Substitutions at a Nanobody Interface with an OmpL47-type Beta-Barrel Domain-Containing Protein

The target is an OmpL47-type beta-barrel domain-containing protein from Actinomycetes, and the binder is a nanobody.

Target sequence: MSVTESGAHTFAYRATDRAGNTSPVATLRFTVVSPEDDTTLPQVAAALTGTQDWAWNYVGSATVTLTASDVGSGLDKVEYSLDGQPFAVYTKPLKVDQPGAHVLSYRATDKAGNMVVGTAPFMIVEPAAE
Starting nanobody sequence: QVQLVESGGGVVQPGRSLRLSCAASGSISDLFEVGWYRQAPGKQRELVASIIVRYGIINYADSVKGRFTISRDNSKNTMYLQMNSLKPEDTAVYYCYALKAVLLGPGTYRGKEYWGQGTQVTVSS

Computed backbone of the complex, before any changes:
Amino acid sequence: MSVTESGAHTFAYRATDRAGNTSPVATLRFTVVSPEDDTTLPQVAAALTGTQDWAWNYVGSATVTLTASDVGSGLDKVEYSLDGQPFAVYTKPLKVDQPGAHVLSYRATDKAGNMVVGTAPFMIVEPAAE
Amino acid sequence: QVQLVESGGGVVQPGRSLRLSCAASGSISDLFEVGWYRQAPGKQRELVASIIVRYGIINYADSVKGRFTISRDNSKNTMYLQMNSLKPEDTAVYYCYALKAVLLGPGTYRGKEYWGQGTQVTVSS
């Protein structure tokens, strides 16, 4: 027997021995969760790596790695936006090498539509000249 | 909840200007990003211009750079799109957009997207 509808379900059963005696009715309770019922937020984090100076600026470049998970309905997408650009789907680490101040925005959305957003400002400086 | 109402669309000749307005109401604290998207018939909705509110960072689609200007009047909770030197290719329904981000913990926010109903802009001779 399979149950695919979301929500709480009850299954009742009993046993009968050869003499015709029956056990009390027992119940099994269980819950099926669908994407529309999922209120658990996804998780997303950004890691920035690269050579840094004493002021925590990135020298030359920074690499952005996003990690995301969802224990509920599962991830739909992971996206990023650099410096206000339109959100794009994250598929692999990004290298950012333009000097100056940057703002990374990133987000994860699960299949139920729950969304988490994060931001990470960072600075890239040119390597020191001779 | 956030409500967004666009106005200012219309029919104009190529080379003319229009100014779109988007009035925001409801729970409008914690807006992370606001902007304008457009959708032409048979095409996907595309970004026109956006503001990351916290940092004041503005971005424009390449097709509108130098012609369109996004701005805000915080005292009126209104966002504007000034559209100069309009071309037939700018014909679309223009949507006001907001991303609300409510703090959950260090550097982490619950996000919710909000859209206006759209205003038609038609550029034709």

The structures and outcomes described here are all computed predictions; none has been measured in an experiment.

1. Consider Pro106→Val. Relative to the running best, here the starting design, the predicted affinity of this binder for the target is lowered, plainly but not drastically. Position 106 lies in CDR3. Proline has no steady contact with the target in the model, and the valine that replaces it is not placed with confidence, so the contacts do not account for the loss. One possible reason is that proline restricts the backbone more than valine does, and that the loop benefits from this stiffness. The starting design remains the running best.

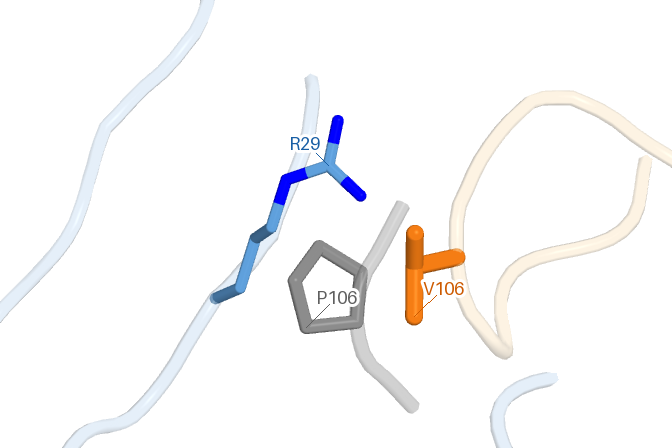
Close-up of Pro106→Val, with the old side chain in gray, the new one in orange and the target's Arg29 in blue. In every panel, a dashed line is a polar contact in that particular model; the text goes by what most predictions agree on, which may be fewer bonds.

2. Quick pass on Ala101→Leu: it seems to help binding, with a plain gain in the prediction. This CDR3 position makes no steady contact as alanine. As leucine, it packs against the target's Val117. A small side chain has given way to a larger hydrophobic one beside a hydrophobic residue, and the added nonpolar contact probably contributes to the gain. The change has a small cost elsewhere, since the binder's Asn59 no longer packs against the target's Gln85. The variant becomes the running best, and Leu101 is carried forward.

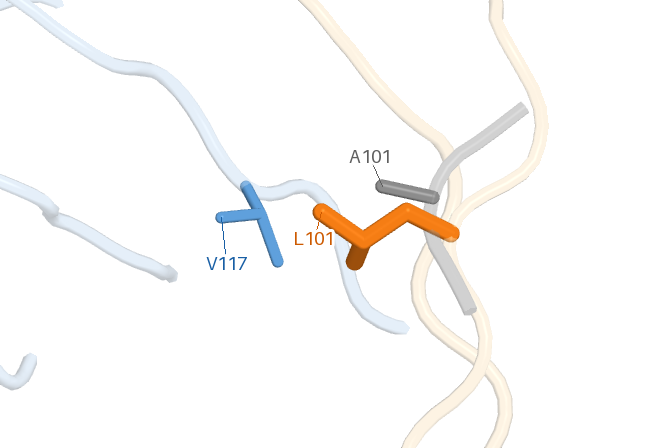
Close-up of Ala101→Leu, with the target's Val117.

3. It is through Tyr55→Asn / Glu113→Ala that the binder is modified, and its predicted affinity for the target falls by a large margin. In the running best, Tyr55 in CDR2 packs against the target's Val103, while Glu113 in CDR3 packs against Met115. In the starting design Glu113 also forms a salt bridge with the target's Arg107. Neither replacement is placed with confidence. Asparagine is smaller and more polar than tyrosine, and alanine lacks the charge of glutamate, so either substitution could plausibly do harm. Because they are made together, the loss cannot be divided between them. The running best is unchanged.

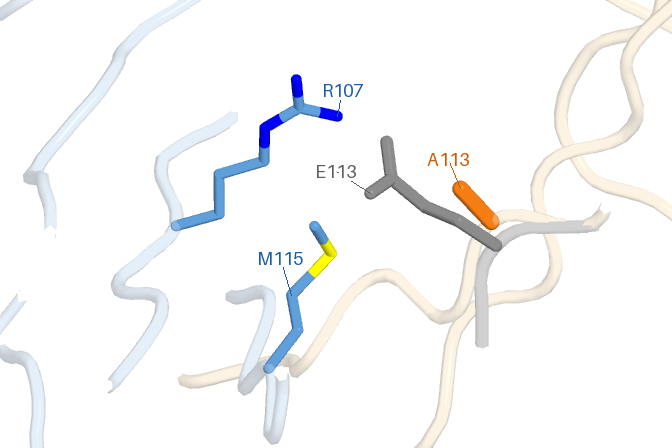
Close-up of Glu113→Ala, with the variant laid onto the earlier design's pose and the target's Arg107 and Met115 shown.

4. Consider Gly107→Asn. Relative to the running best, the predicted affinity of this binder for the target is raised, and the gain is plain. Residue 107 sits in CDR3, where the backbone of glycine hydrogen-bonds with the backbone of the target's Thr119. That bond is kept with asparagine. The listed contacts therefore do not explain the improvement. The substitution does add a polar side chain where there was none, which may suit the surroundings of Thr119, but no new contact is recorded for it at this stage. The variant becomes the running best, with Asn107 joining Leu101.

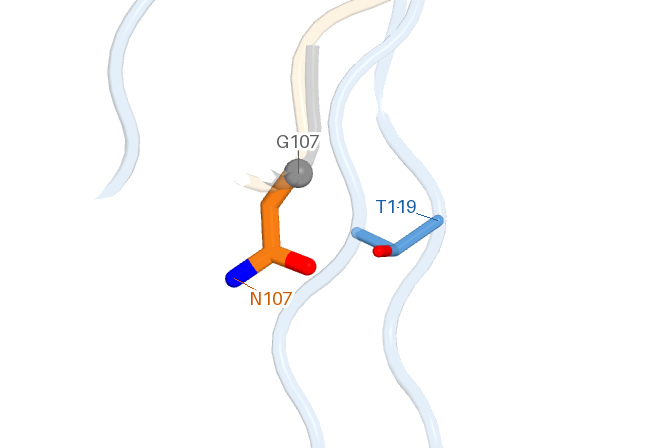
Close-up of Gly107→Asn, with the target's Thr119.

5. Quick pass on Phe32→Tyr / Glu113→Gln: the pair seems to hurt binding, and the predicted loss is large. At position 32 in CDR1, phenylalanine only grazes the target's Ser105, and tyrosine does the same. At position 113, glutamate and glutamine both pack against Met115. The one contact that disappears lies elsewhere, between the binder's Ile52 and the target's Gly84. Glutamine is close to glutamate in size but carries no charge, so a weaker attraction to the positively charged Arg107 is a reasonable inference. This variant alone does not separate that effect from the change at 32. Neither substitution is kept.

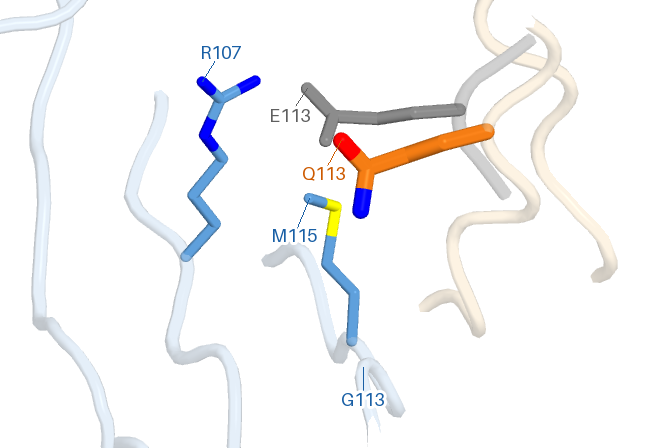
Close-up of Glu113→Gln, with the target's Arg107, Gly113 and Met115.

6. It is through Tyr109→Val / Gly111→Ala that the binder is modified, and its predicted affinity for the target falls, again by a large margin. Both residues belong to the part of CDR3 that runs alongside the target's strand residues. Tyr109 makes a backbone-to-backbone hydrogen bond with Val117 and also packs against it; Gly111 makes a backbone-to-backbone hydrogen bond with Met115. The model places neither new residue confidently, so these contacts can no longer be relied on. Valine is smaller than tyrosine and has no aromatic ring, while alanine adds bulk where glycine had none. Either change may disturb the pairing, and the variant cannot say which matters more. The running best stands.

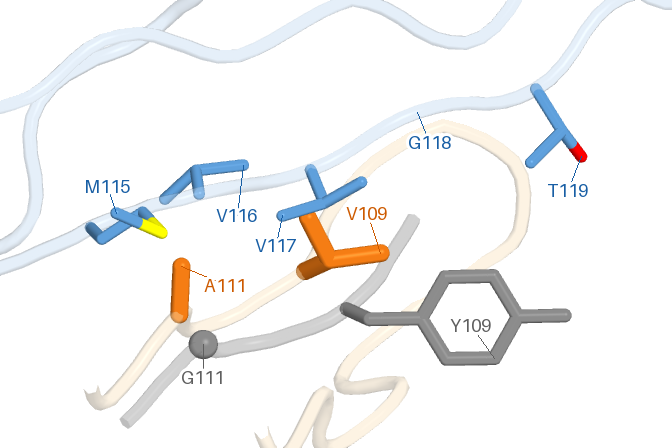
Close-up of Tyr109→Val / Gly111→Ala, with the variant laid onto the earlier design's pose and the target's Met115, Val116, Val117, Gly118 and Thr119 shown.

7. Consider Glu33→Gln / Ile52→Leu. Relative to the running best, the predicted affinity of this binder for the target is raised, and by a large margin. Glu33 in CDR1 makes only slight contact with the target's Phe87, whereas the side chain of Gln33 hydrogen-bonds to the backbone of Gly84. In CDR2, Ile52 packs against Gly84, and Leu52 reaches both Gly84 and Val103. Other contacts shift too. The binder's Phe32 now packs on Ser105 and Thr119, and Tyr55 on Val103, while Ile57 loses Gly84, Asn59 loses Pro86, and Asn107 loses its backbone-to-backbone bond with Thr119. A neutral polar group at 33 and a hydrophobic one near Val103 both look well suited, but the credit is shared. Both substitutions are carried forward in the new running best.

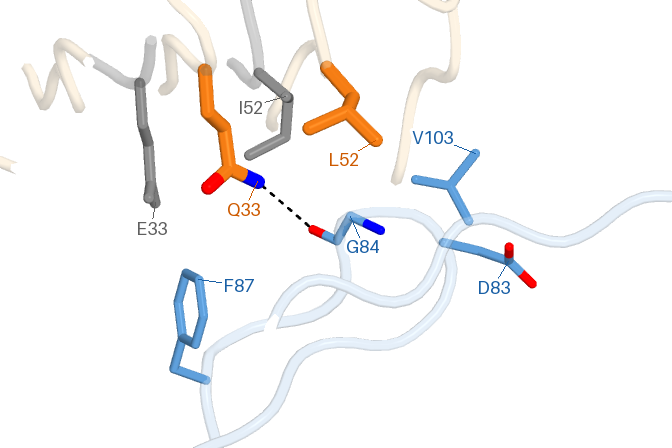
Close-up of Glu33→Gln / Ile52→Leu, with the target's Asp83, Gly84, Phe87 and Val103.

8. Quick pass on Leu99→Phe: it seems binding-neutral in the prediction. Leu99, in CDR3, packs against the target's Phe87. Phenylalanine keeps that contact and extends to Met115 and Val117, as might be expected of a larger aromatic side chain in hydrophobic surroundings. In the same model, however, the binder's Glu113 stops packing against Met115. The new contacts may simply be offset by the lost one. The variant is not adopted, and leucine stays at 99.

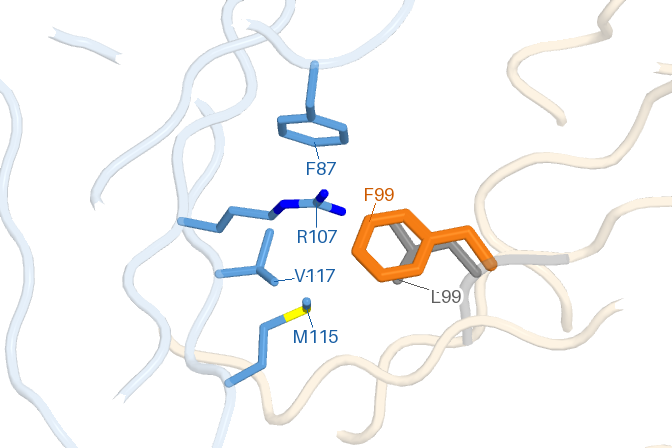
Close-up of Leu99→Phe, with the target's Phe87, Arg107, Met115 and Val117.

9. It is through Tyr55→Phe / Asn107→Gly that the binder is modified, and its predicted affinity for the target falls by a large margin. Phenylalanine at 55 still packs against the target's Val103. The change at 107 is more visible. In the running best, the side chain of Asn107 hydrogen-bonds to the side chains of Tyr106 and Thr119 and to the backbone of Thr119. Glycine, with no side chain to offer, only brushes Tyr106, Val117 and Gly118. The hydrogen bond between the binder's Asn59 and the target's Gln85 is lost as well. The missing polar side chain at 107 is a likely contributor, though the loss of the tyrosine hydroxyl at 55 cannot be excluded. The running best keeps Tyr55 and Asn107.

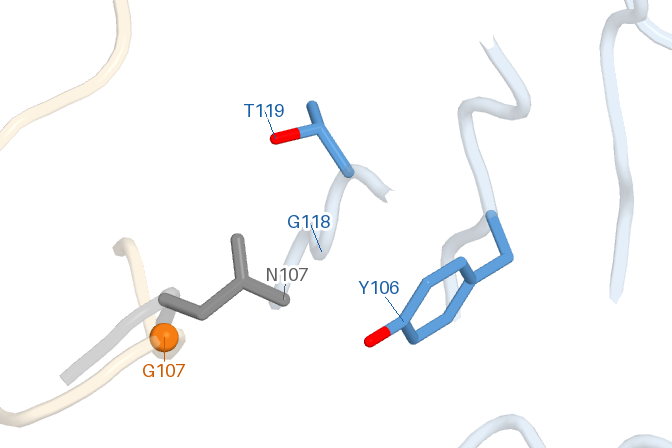
Close-up of Asn107→Gly, with the target's Tyr106, Gly118 and Thr119.

10. Consider Val34→Ile. Relative to the running best, the predicted affinity of this binder for the target is neither raised nor lowered. Position 34 is in CDR1, but neither valine nor isoleucine makes a steady contact with the target. The two side chains are both hydrophobic and differ little in size, so a neutral result is unsurprising. Valine is retained.

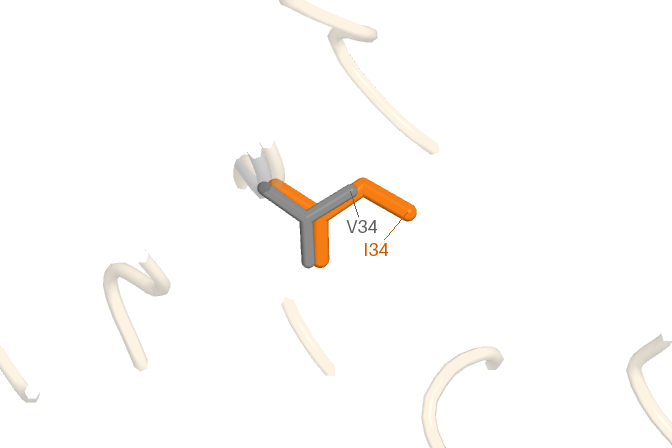
Close-up of Val34→Ile, where no target residue is close enough to be drawn.

11. Quick pass on Phe32→Tyr / Tyr55→Met: the pair seems binding-neutral in the prediction. Phe32 packs on the target's Ser105 and Thr119; Tyr32 keeps both contacts and adds a hydrogen bond to Ser105. Met55 still packs against Val103, as Tyr55 does, but the neighboring Leu52 of the binder no longer touches that residue. A gain at one position may be hiding a loss at the other, which this variant cannot settle. The running best is unchanged.

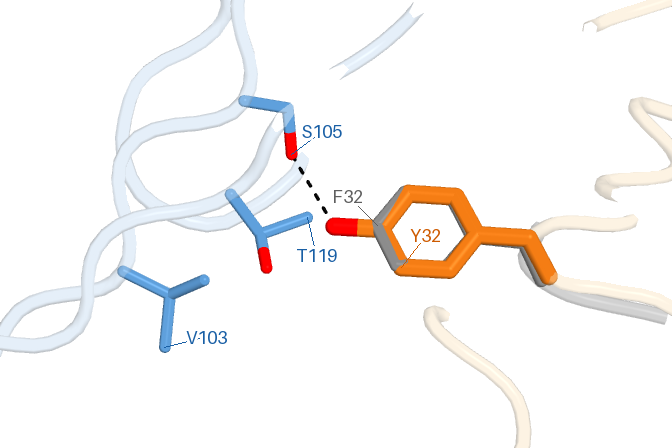
Close-up of Phe32→Tyr, with the target's Val103, Ser105 and Thr119.

12. It is through Leu104→Phe that the binder is modified, and its predicted affinity for the target falls by a large margin. Leu104, in CDR3, packs against the target's Leu41. Phenylalanine holds that contact and adds Thr31, and the binder's Asn59 regains its packing against Gln85. Against this, Asn107 loses its hydrogen bonds to the side chains of Tyr106 and Thr119. The larger aromatic ring may shift the loop enough to cost those polar contacts. Leucine stays at 104.

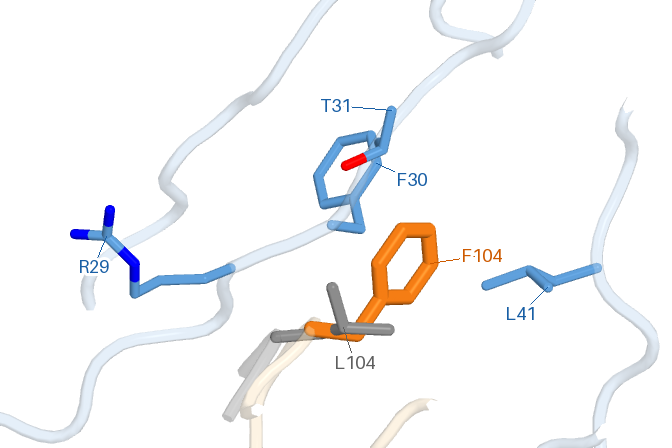
Close-up of Leu104→Phe, with the old binder laid onto the new pose and the target's Arg29, Phe30, Thr31 and Leu41 shown.

13. Consider Phe32→Tyr. Relative to the running best, the predicted affinity of this binder for the target is raised, and the gain is plain. Tyrosine keeps the packing of phenylalanine against the target's Ser105 and Thr119, and adds a hydrogen bond to Ser105. An aromatic side chain with a polar group appears to suit this partly polar patch. Made alone, the substitution also sheds light on the earlier pairs: Met55 may have offset the benefit of Tyr32, and Gln113 becomes the likelier source of the large loss seen in its pair. The variant becomes the running best, with Tyr32 carried forward.

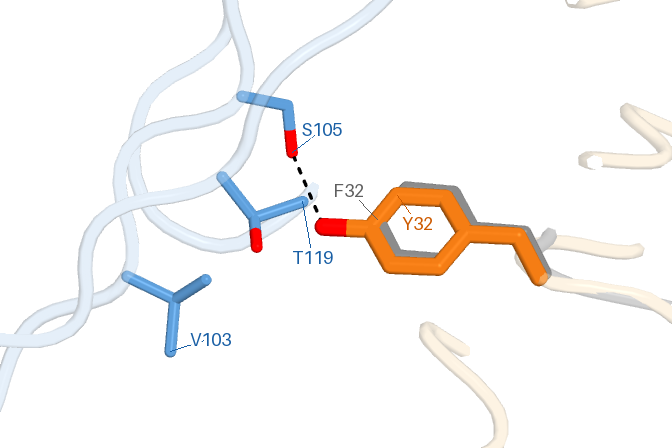
Close-up of Phe32→Tyr made alone, with the target's Val103, Ser105 and Thr119.

14. Quick pass on Ile57→Lys / Thr108→Val: the pair seems binding-neutral in the prediction. Ile57, in CDR2, packs against the target's Val103. Lys57 instead packs against Asp83, and its side chain hydrogen-bonds to the backbone of the target's Ala101. At 108 in CDR3, threonine and valine alike make only slight contact with Val116 and Val117. Elsewhere Tyr55 gains a hydrogen bond to Thr119, but Asn59 loses its bond to the backbone of Asp83 and Leu104 its packing on Leu41. A positive charge near Asp83 is plausible chemistry, yet the exchange brings no net gain. Neither substitution is adopted.

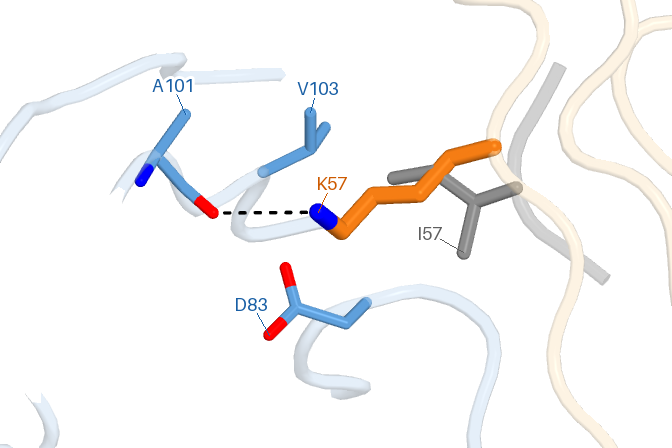
Close-up of Ile57→Lys, with the target's Asp83, Ala101 and Val103.

15. It is through Ile57→Leu that the binder is modified, and its predicted affinity for the target holds steady. Isoleucine packs against the target's Val103, whereas leucine packs against Asp83. The two side chains are equally hydrophobic in character and similar in size, and the model seems to tolerate the change of neighbor. Isoleucine remains in the running best.

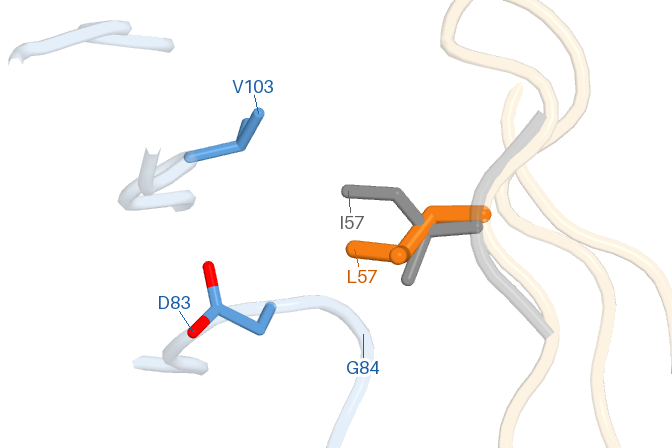
Close-up of Ile57→Leu, with the target's Asp83, Gly84 and Val103.

16. Consider Leu99→Trp. Relative to the running best, the predicted affinity of this binder for the target is lowered, to a plain degree. Tryptophan keeps the contact with the target's Phe87 and adds Ser105 and Val117. Yet Gly111 loses its backbone-to-backbone hydrogen bond with Met115, Leu104 its packing on Leu41, and Asn59 its hydrogen bond to Gln85. The side chain is probably too bulky for this spot, gaining contacts of its own while disturbing others. Leucine is kept.

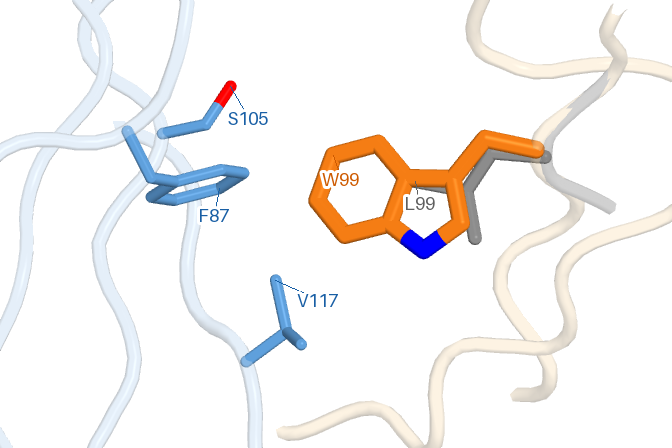
Close-up of Leu99→Trp, with the old binder laid onto the new pose and the target's Phe87, Ser105 and Val117 shown.

The overall best is the variant formed by Phe32→Tyr on the earlier gains. It carries Tyr32, Gln33, Leu52, Leu101 and Asn107, and its predicted affinity is far above that of the starting design.

Final nanobody sequence: QVQLVESGGGVVQPGRSLRLSCAASGSISDLYQVGWYRQAPGKQRELVASILVRYGIINYADSVKGRFTISRDNSKNTMYLQMNSLKPEDTAVYYCYALKLVLLGPNTYRGKEYWGQGTQVTVSS

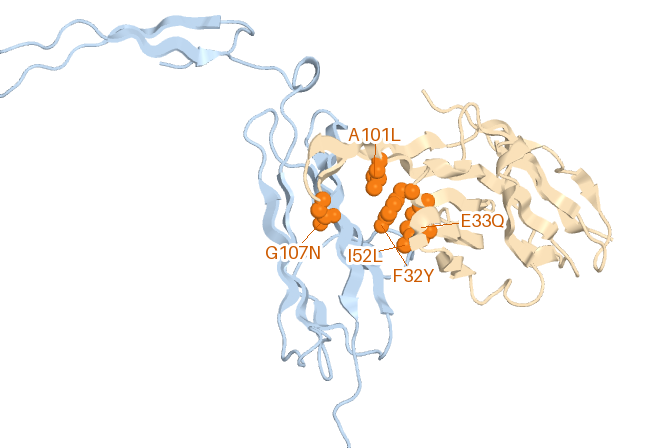
The whole final complex, with the target in pale blue, the binder in pale orange and the side chains that differ from the start as orange spheres.

What this target wants from a binder, as far as the predictions go, is a CDR3 that lies along its strand residues, supported by CDR1 and CDR2. In CDR3, the predictions favor leucine at 101, against Val117, and asparagine at 107, whose side chain bonds with Tyr106 and Thr119. They favor leucine at 104 over phenylalanine. At 99 they accept leucine or phenylalanine but not the bulkier tryptophan. Proline at 106 is better left alone. Tyr109 and Gly111 are also best kept, although they were changed only together. Glu113 faces Arg107, and both variants that removed its charge fared much worse, each alongside a second substitution.

In CDR1, tyrosine at 32 suits Ser105 and Thr119 better than phenylalanine does. Glutamine at 33 and leucine at 52 are favored as a pair, with their separate shares unknown. Tyrosine at 55 is the prudent choice beside Val103, though it was never tested alone. Position 57 is tolerant, and valine or isoleucine at 34 makes no evident difference. The main things to avoid are losing the charge at 113, removing the side chain at 107, and adding bulk in CDR3 that costs contacts elsewhere.